Nanobody design against a VapC family toxin

The target is a type II toxin-antitoxin system VapC family toxin from an Actinomycetes bacterium.

Target sequence: MRLLLDTHVAIWFFEDPGLLTNEAREVVEDSANVSYLSAASVWEWALKQALGRISTPTELDAGAVRAGFEELPVTWAHGRAAAALPALHGDPFDRILVAQATLEDLVLLTRDRRVAQYPIATMLA

Starting nanobody, numbered sequentially along the chain like the target: QVQLQESGGGLVQAGGSLRLSCAVSGIIFSKAIMYWYRQAPGKQRELVAIIWTGGMKNYADSAKGRFTISRDNTKNTVYLQMDNLKPEDTAVYYCNALNKKGAYWGQGTQVTVSS

Modelled complex:
């Protein structure tokens, strides 16, 4: 499977995998699968740190490197697709992730039920 | 080579119906997001409808309740069913495909709605 972890799922996996569902943890830990981390998630997390909204020292990109995750850059096609989503979800970071999962044929790991309502491949994490 | 070929346009009286088709080749159709746009004379091109790879649909306010977008992945074709047509629907209708490599445009098909 080719997996895309949303921002919080990635943080939980790096800091406390027990916070994930057993299914989500097992697929991310399975070496037969490839896990991706979006540049949009790195931006979201770094922004929250800069605003003082979080106190953890976790650097999401460094965690991804240690875990063997692949980097997923944001392309122009991802930006156009994110703009085309129906207004089920307003968060621009999540809209980019949904667009990337769609265009790059990835299973999006998320806990957000509104994101899971999109008819894309999702897994509850 | 990527090709998008619209068809099904024409002249119709107000209150009538048309079904537009757009046949796609040169890309993996099932992995493309498909769009319909239209451009009336002297106006900017505007979005009409979107259908995602998984079949999720989105409509401009002017199209809601009257137009239906659909796709057939076995025929590599996207459709626009247009019902209860009005003279203000007169435009060239364009098919557009978006995949991870970029956007691709058809040449358009004319729809003319007479009063």

All structures here are modeled, so every effect on binding is a prediction, not a measurement.

The first mutant carries L98I in the binder's CDR3, where the leucine rests against A77, R80 and A81 on a target helix. Predicted affinity for the target falls sharply relative to the starting design, which remains the baseline. The mutant yields no reliable model of the complex. Isoleucine is as large and hydrophobic as leucine but branches closer to the backbone, so this spot probably depends on side-chain shape.

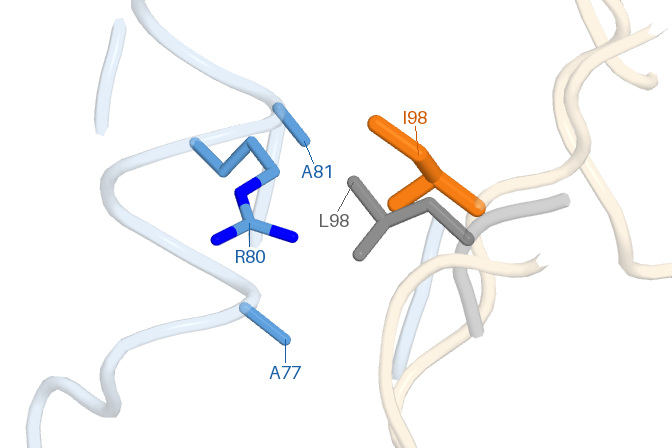
L98I beside target A77, R80 and A81, with the old side chain gray, the new one orange and the target's residues blue. Dashes in these pictures mark polar contacts in a single prediction; only those that persist from model to model count as bonds in the text.

N58H changes a CDR2 asparagine that lies against the target's P86. This swap may leave the binder about as potent as the baseline, going by the prediction, and is not kept. The histidine finds no consistent partner, and the binder's W52 loses its hydrogen bond to the backbone of target A84. Neither interaction seems critical at this stage.

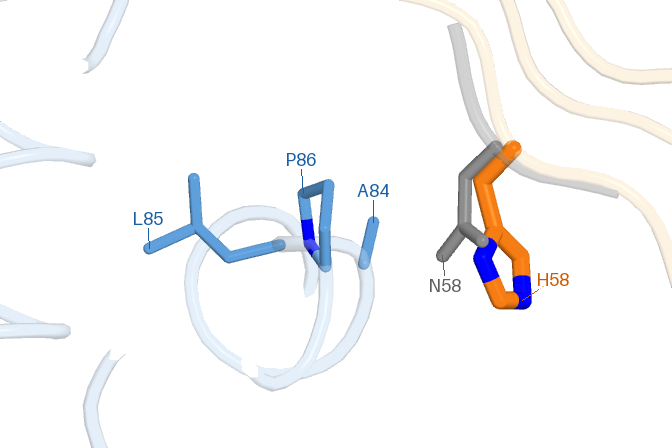
N58H with target A84, L85 and P86.

Y35R replaces the CDR1 tyrosine that covers the target's A84. The predicted affinity it confers trails the baseline's by a wide margin. No dependable binding pose emerges. A likely reason is that a flexible, charged side chain is a poor cover for an alanine methyl group, and the target's nearby R80 may also repel it.

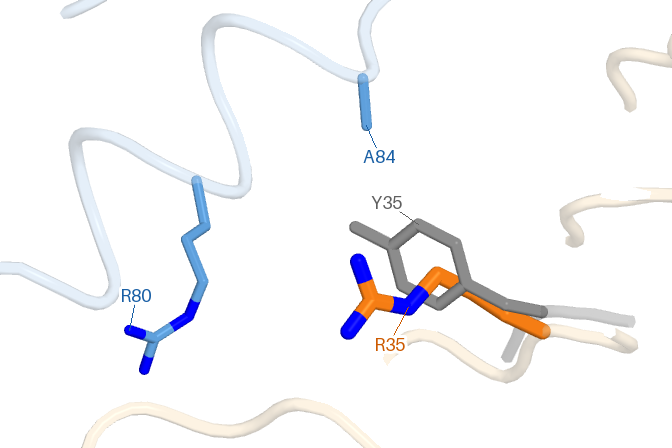
Y35R with target R80 and A84.

The next mutant pairs I33V in CDR1 with I50Y in CDR2, whose isoleucines touch target A81 and A84, respectively. Predicted affinity is much worse. The model cannot place this binder with confidence. Valine could leave a gap and tyrosine could crowd the helix, but the pair does not show which swap is responsible.

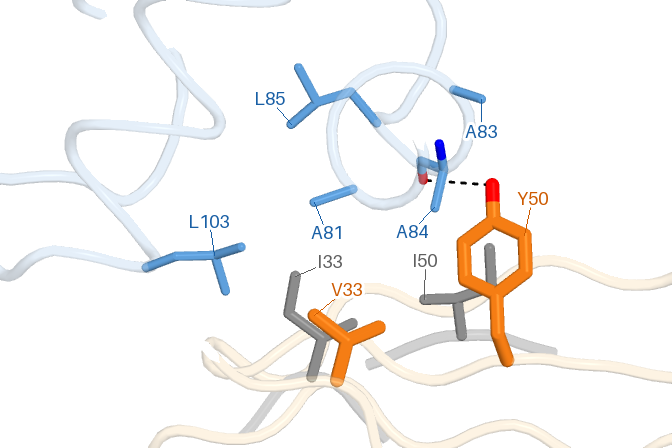
I33V and I50Y with target A81, A83, A84, L85 and L103.

A103Q lengthens a binder CDR3 alanine that only grazes the target's R80. The swap is predicted to make the binder more potent, and this mutant becomes the baseline. The glutamine now lies against R80. Its extra reach probably lets it meet the long arginine side chain, while its neutral amide suits a polar neighbor without adding repulsion.

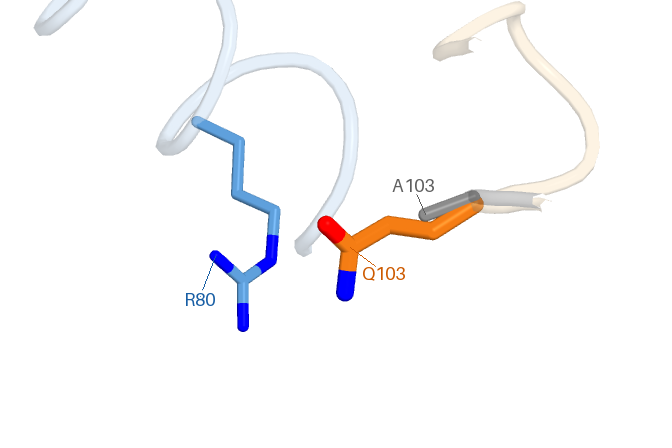
The binder's A103Q with target R80.

Y35R is next combined with N58Y. In the baseline, Y35 sits on target A84, and N58 is only loosely in touch with target A84, L85 and P86. The pair's computed affinity falls far short of the baseline's. There is no trustworthy pose. Y35R did the same alone, so this says little about tyrosine at 58 except that it offers no rescue.

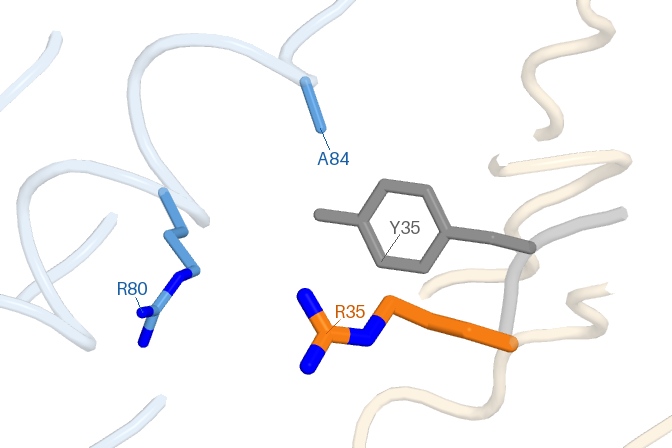
Y35R with target R80 and A84.

W52F shrinks the CDR2 tryptophan that spans target A81, A84, L85 and T102. Predicted affinity is essentially maintained, and the baseline stays. The phenylalanine meets A84, L85 and P86, while the binder's N58 gains a hydrogen bond to the A84 backbone. The smaller ring appears to be enough for this nonpolar patch, with the new contacts perhaps offsetting the lost ones.

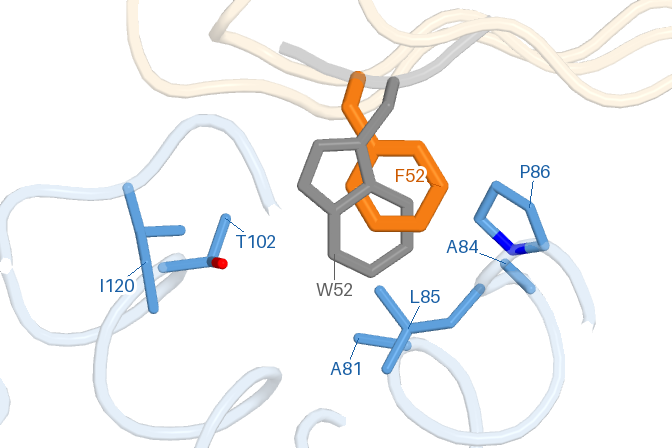
W52F with target A81, A84, L85, P86, T102 and I120.

G54K adds a side chain to a CDR2 glycine that just brushes the target's P119. The mutant is expected to bind about as well as the baseline and is not adopted. The lysine does settle against P119, presumably through its hydrocarbon stem. That contact may be too small to matter alone, or may be offset by the loss of glycine's backbone freedom.

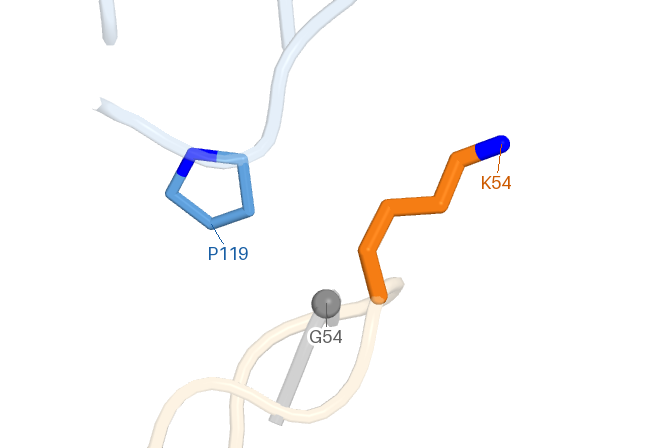
G54K with target P119.

W52F and G54K are then combined with M56L, also in CDR2. The baseline's W52 covers target A81, A84, L85 and T102, its G54 skims P119, and its M56 lies across the target's loop residues P86, Y118 and P119. The predicted affinity of this mutant exceeds the baseline's, and all three swaps carry forward.

F52 sits on target A84 and L85, K54 reaches P119, and L56 keeps the methionine's partners. The binder's I33 also gains target T102, while N58 hydrogen-bonds to the A84 backbone and rests on P86. Leucine is less flexible than methionine and may fill the same space at a lower cost in motion. However, M56L is never tested alone, so the gain could come from it or from the swaps working together.

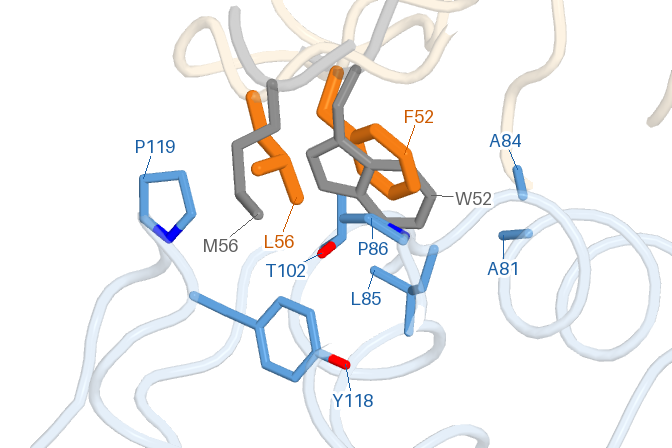
W52F and M56L with target A81, A84, L85, P86, T102, Y118 and P119.

Y35K, F52V and L56A together alter the binder side chains that cover target A84, the A84–L85 patch and the P86, Y118 and P119 cluster, respectively. Predicted affinity drops steeply. No convincing complex forms in the model. The mutant removes much nonpolar surface and brings a charge to the interface, and any of its swaps could contribute.

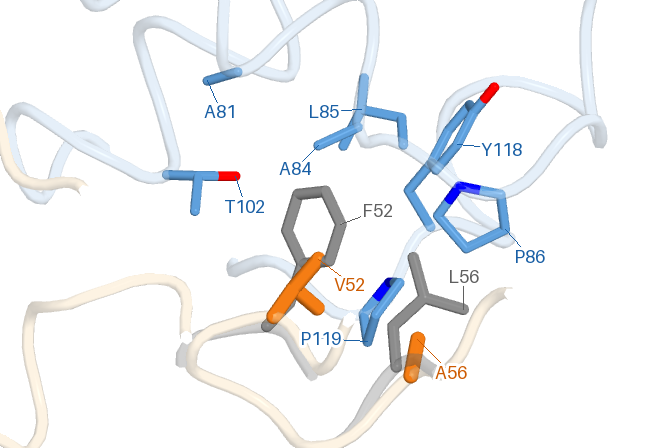
F52V and L56A with target A81, A84, L85, P86, T102, Y118 and P119.

L56A alone trims the leucine that bridges target P86, Y118 and P119. The prediction is a less potent binder than the baseline. Alanine retains only P119, and the binder's N58 also comes away from P86. Position 56 seems to need enough nonpolar length to span both target loops. The loss is milder than in the previous mutant, suggesting that Y35K, F52V or both added to the damage there.

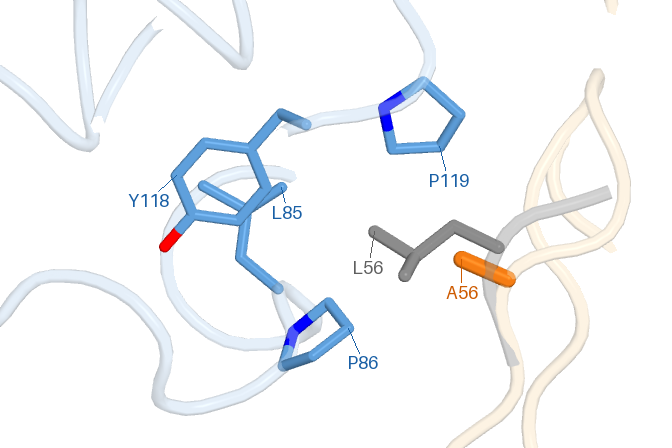
L56A with target L85, P86, Y118 and P119.

F52G removes the ring that lies on target A84 and L85. The affinity predicted for it is far below the baseline's. The binder no longer has a well-defined pose. Since tryptophan and phenylalanine both serve here, the likely cause is an unfilled hydrophobic space, perhaps compounded by a floppier CDR2.

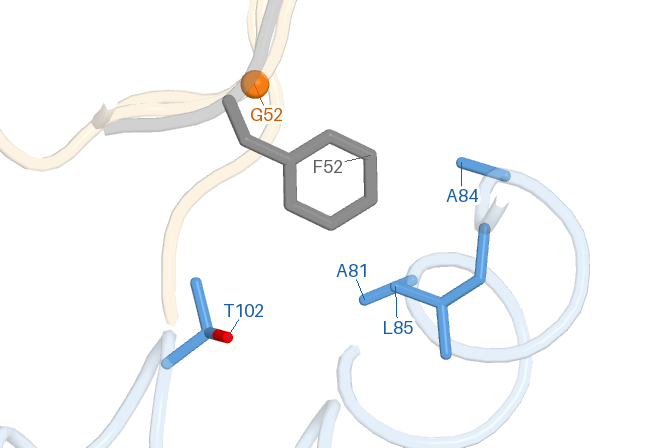
F52G with target A81, A84, L85 and T102.

The next mutant carries K31L in CDR1 and T53P in CDR2. The binder's K31 formed a salt bridge with target D105 in the starting design but now only skirts L103 and D105, while T53 has marginal contact with target T102. Predicted affinity improves, and the pair enters the baseline.

L31 now rests against D105, and P53 against T102. With the salt bridge already gone, the lysine may have had little left to offer, and proline may stiffen CDR2 next to F52. Leucine is not an obvious partner for aspartate, though, and neither swap can be credited separately.

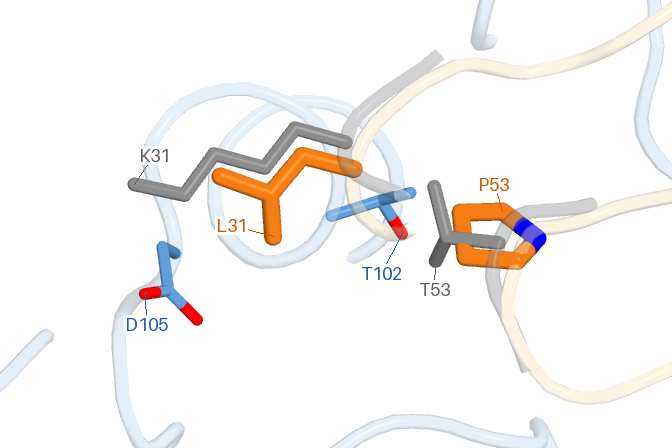
K31L and T53P with target T102 and D105.

F52Y, N58R and K100I come together. The binder's F52 covers target A84 and L85, N58 bonds to the A84 backbone and touches P86, and K100 in CDR3 lies along target E104. The modeled binder is far less potent than the baseline. Its placement is too uncertain to read contacts from. A hydroxyl on a nonpolar patch, a bulky arginine in place of a short amide, and the loss of a positive charge near E104 are all possible causes.

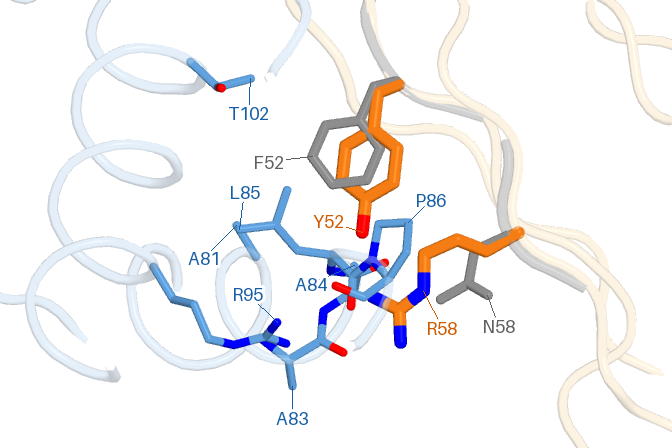
F52Y and N58R, with the mutant overlaid on the baseline's pose, near target A81, A83, A84, L85, P86, R95 and T102.

I50L, F52I and L56F reshape the hydrophobic face of CDR2, where I50 touches target A84, F52 touches A84 and L85, and L56 touches P86, Y118 and P119. Their combined predicted affinity trails the baseline's badly.

L50 stays on A84, but I52 shifts to P119 and F56 holds only P86. The binder's I33 trades target T102 for A84, Y35 loses A84, and N58 loses its backbone hydrogen bond. All the new side chains are nonpolar, so the rearrangement suggests that shape matters as well as hydrophobicity, without singling out any swap.

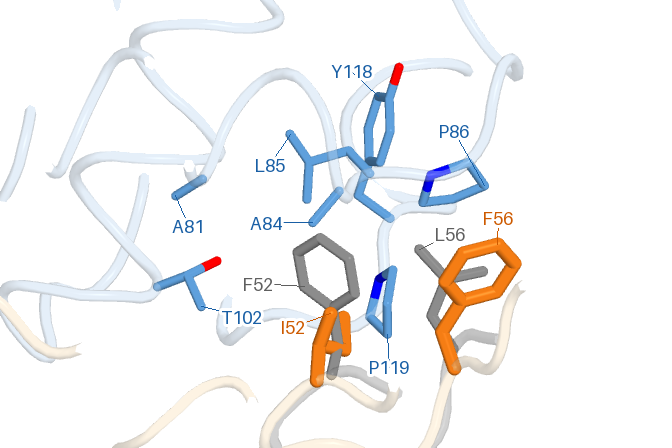
F52I and L56F with target A81, A84, L85, P86, T102, Y118 and P119.

Y35E, F52V and K57E change the binder's rings over target A84 and L85, plus a CDR2 lysine that hardly reaches target P86. Predicted affinity worsens greatly. The model settles on no credible pose. A negative charge at 35 brings no rescue in this combination, even with the target's R80 nearby. Losing both rings is a plausible explanation, and the effect of K57E remains unknown.

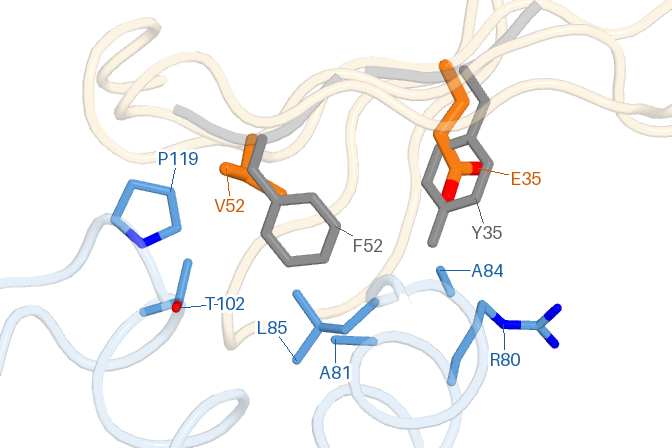
Y35E and F52V with target R80, A81, A84, L85, T102 and P119.

K100F replaces the CDR3 lysine that runs alongside the target's E104. It is predicted to leave the binder less potent than the baseline. The phenylalanine makes only glancing contact with target A77, L103 and E104. A flexible, positive side chain probably suits this acidic neighbor better than a rigid ring, although the baseline shows no salt bridge there.

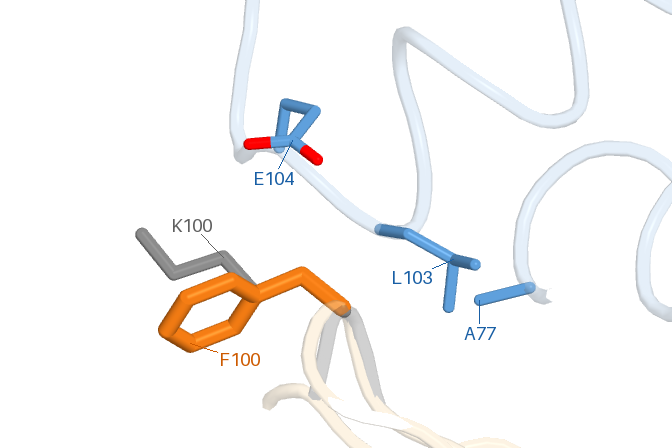
K100F with target A77, L103 and E104.

The best design overall is the baseline reached with K31L and T53P, which also carries W52F, G54K, M56L and A103Q. Its modeled interface is confident, and its predicted binding is far better than the starting design's.

Final sequence: QVQLQESGGGLVQAGGSLRLSCAVSGIIFSLAIMYWYRQAPGKQRELVAIIFPKGLKNYADSAKGRFTISRDNTKNTVYLQMDNLKPEDTAVYYCNALNKKGQYWGQGTQVTVSS

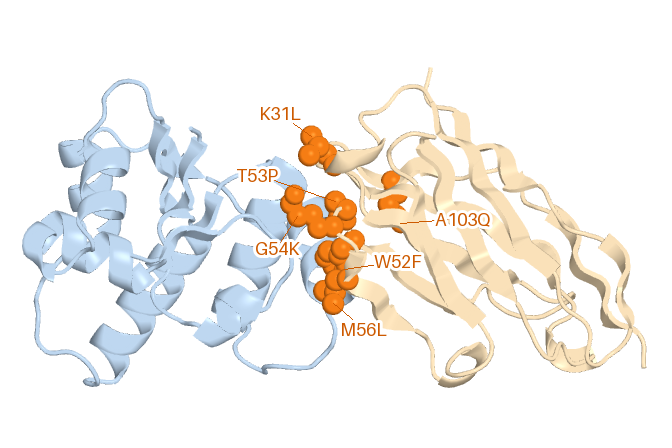
The final complex, with the target pale blue, the binder pale orange and the side chains that differ from the start shown as orange spheres.

The predictions favor a closely fitted, mostly nonpolar binder surface over the target's A77–A84 helical stretch and the adjoining L85, P86, Y118 and P119. Binder position 52 does best with phenylalanine or tryptophan over A84 and L85, and position 56 with a medium-length hydrophobic chain, leucine in the best design, bridging the loops. Y35 is favored over A84, and leucine at 98 against A77, R80 and A81. The binder's I33 and I50 complete this surface, though neither is tested alone.

Around that core, the predictions favor glutamine at binder position 103 against target R80 and lysine at 100 beside target E104. The binder's N58 supplies a hydrogen bond to the A84 backbone, although histidine is tolerated in the starting design. L31 and P53 are supported only as a pair, and K54 helps, if at all, only in combination.

The predictions argue against stripping side chains at binder positions 52 or 56, isoleucine at 98 and phenylalanine at 100. They also disfavor charge at 35, where arginine fails alone and lysine and glutamate appear only in mutants predicted to bind far worse. Even a conservative hydrophobic swap deserves a separate check, since predicted binding to this target appears highly sensitive to shape.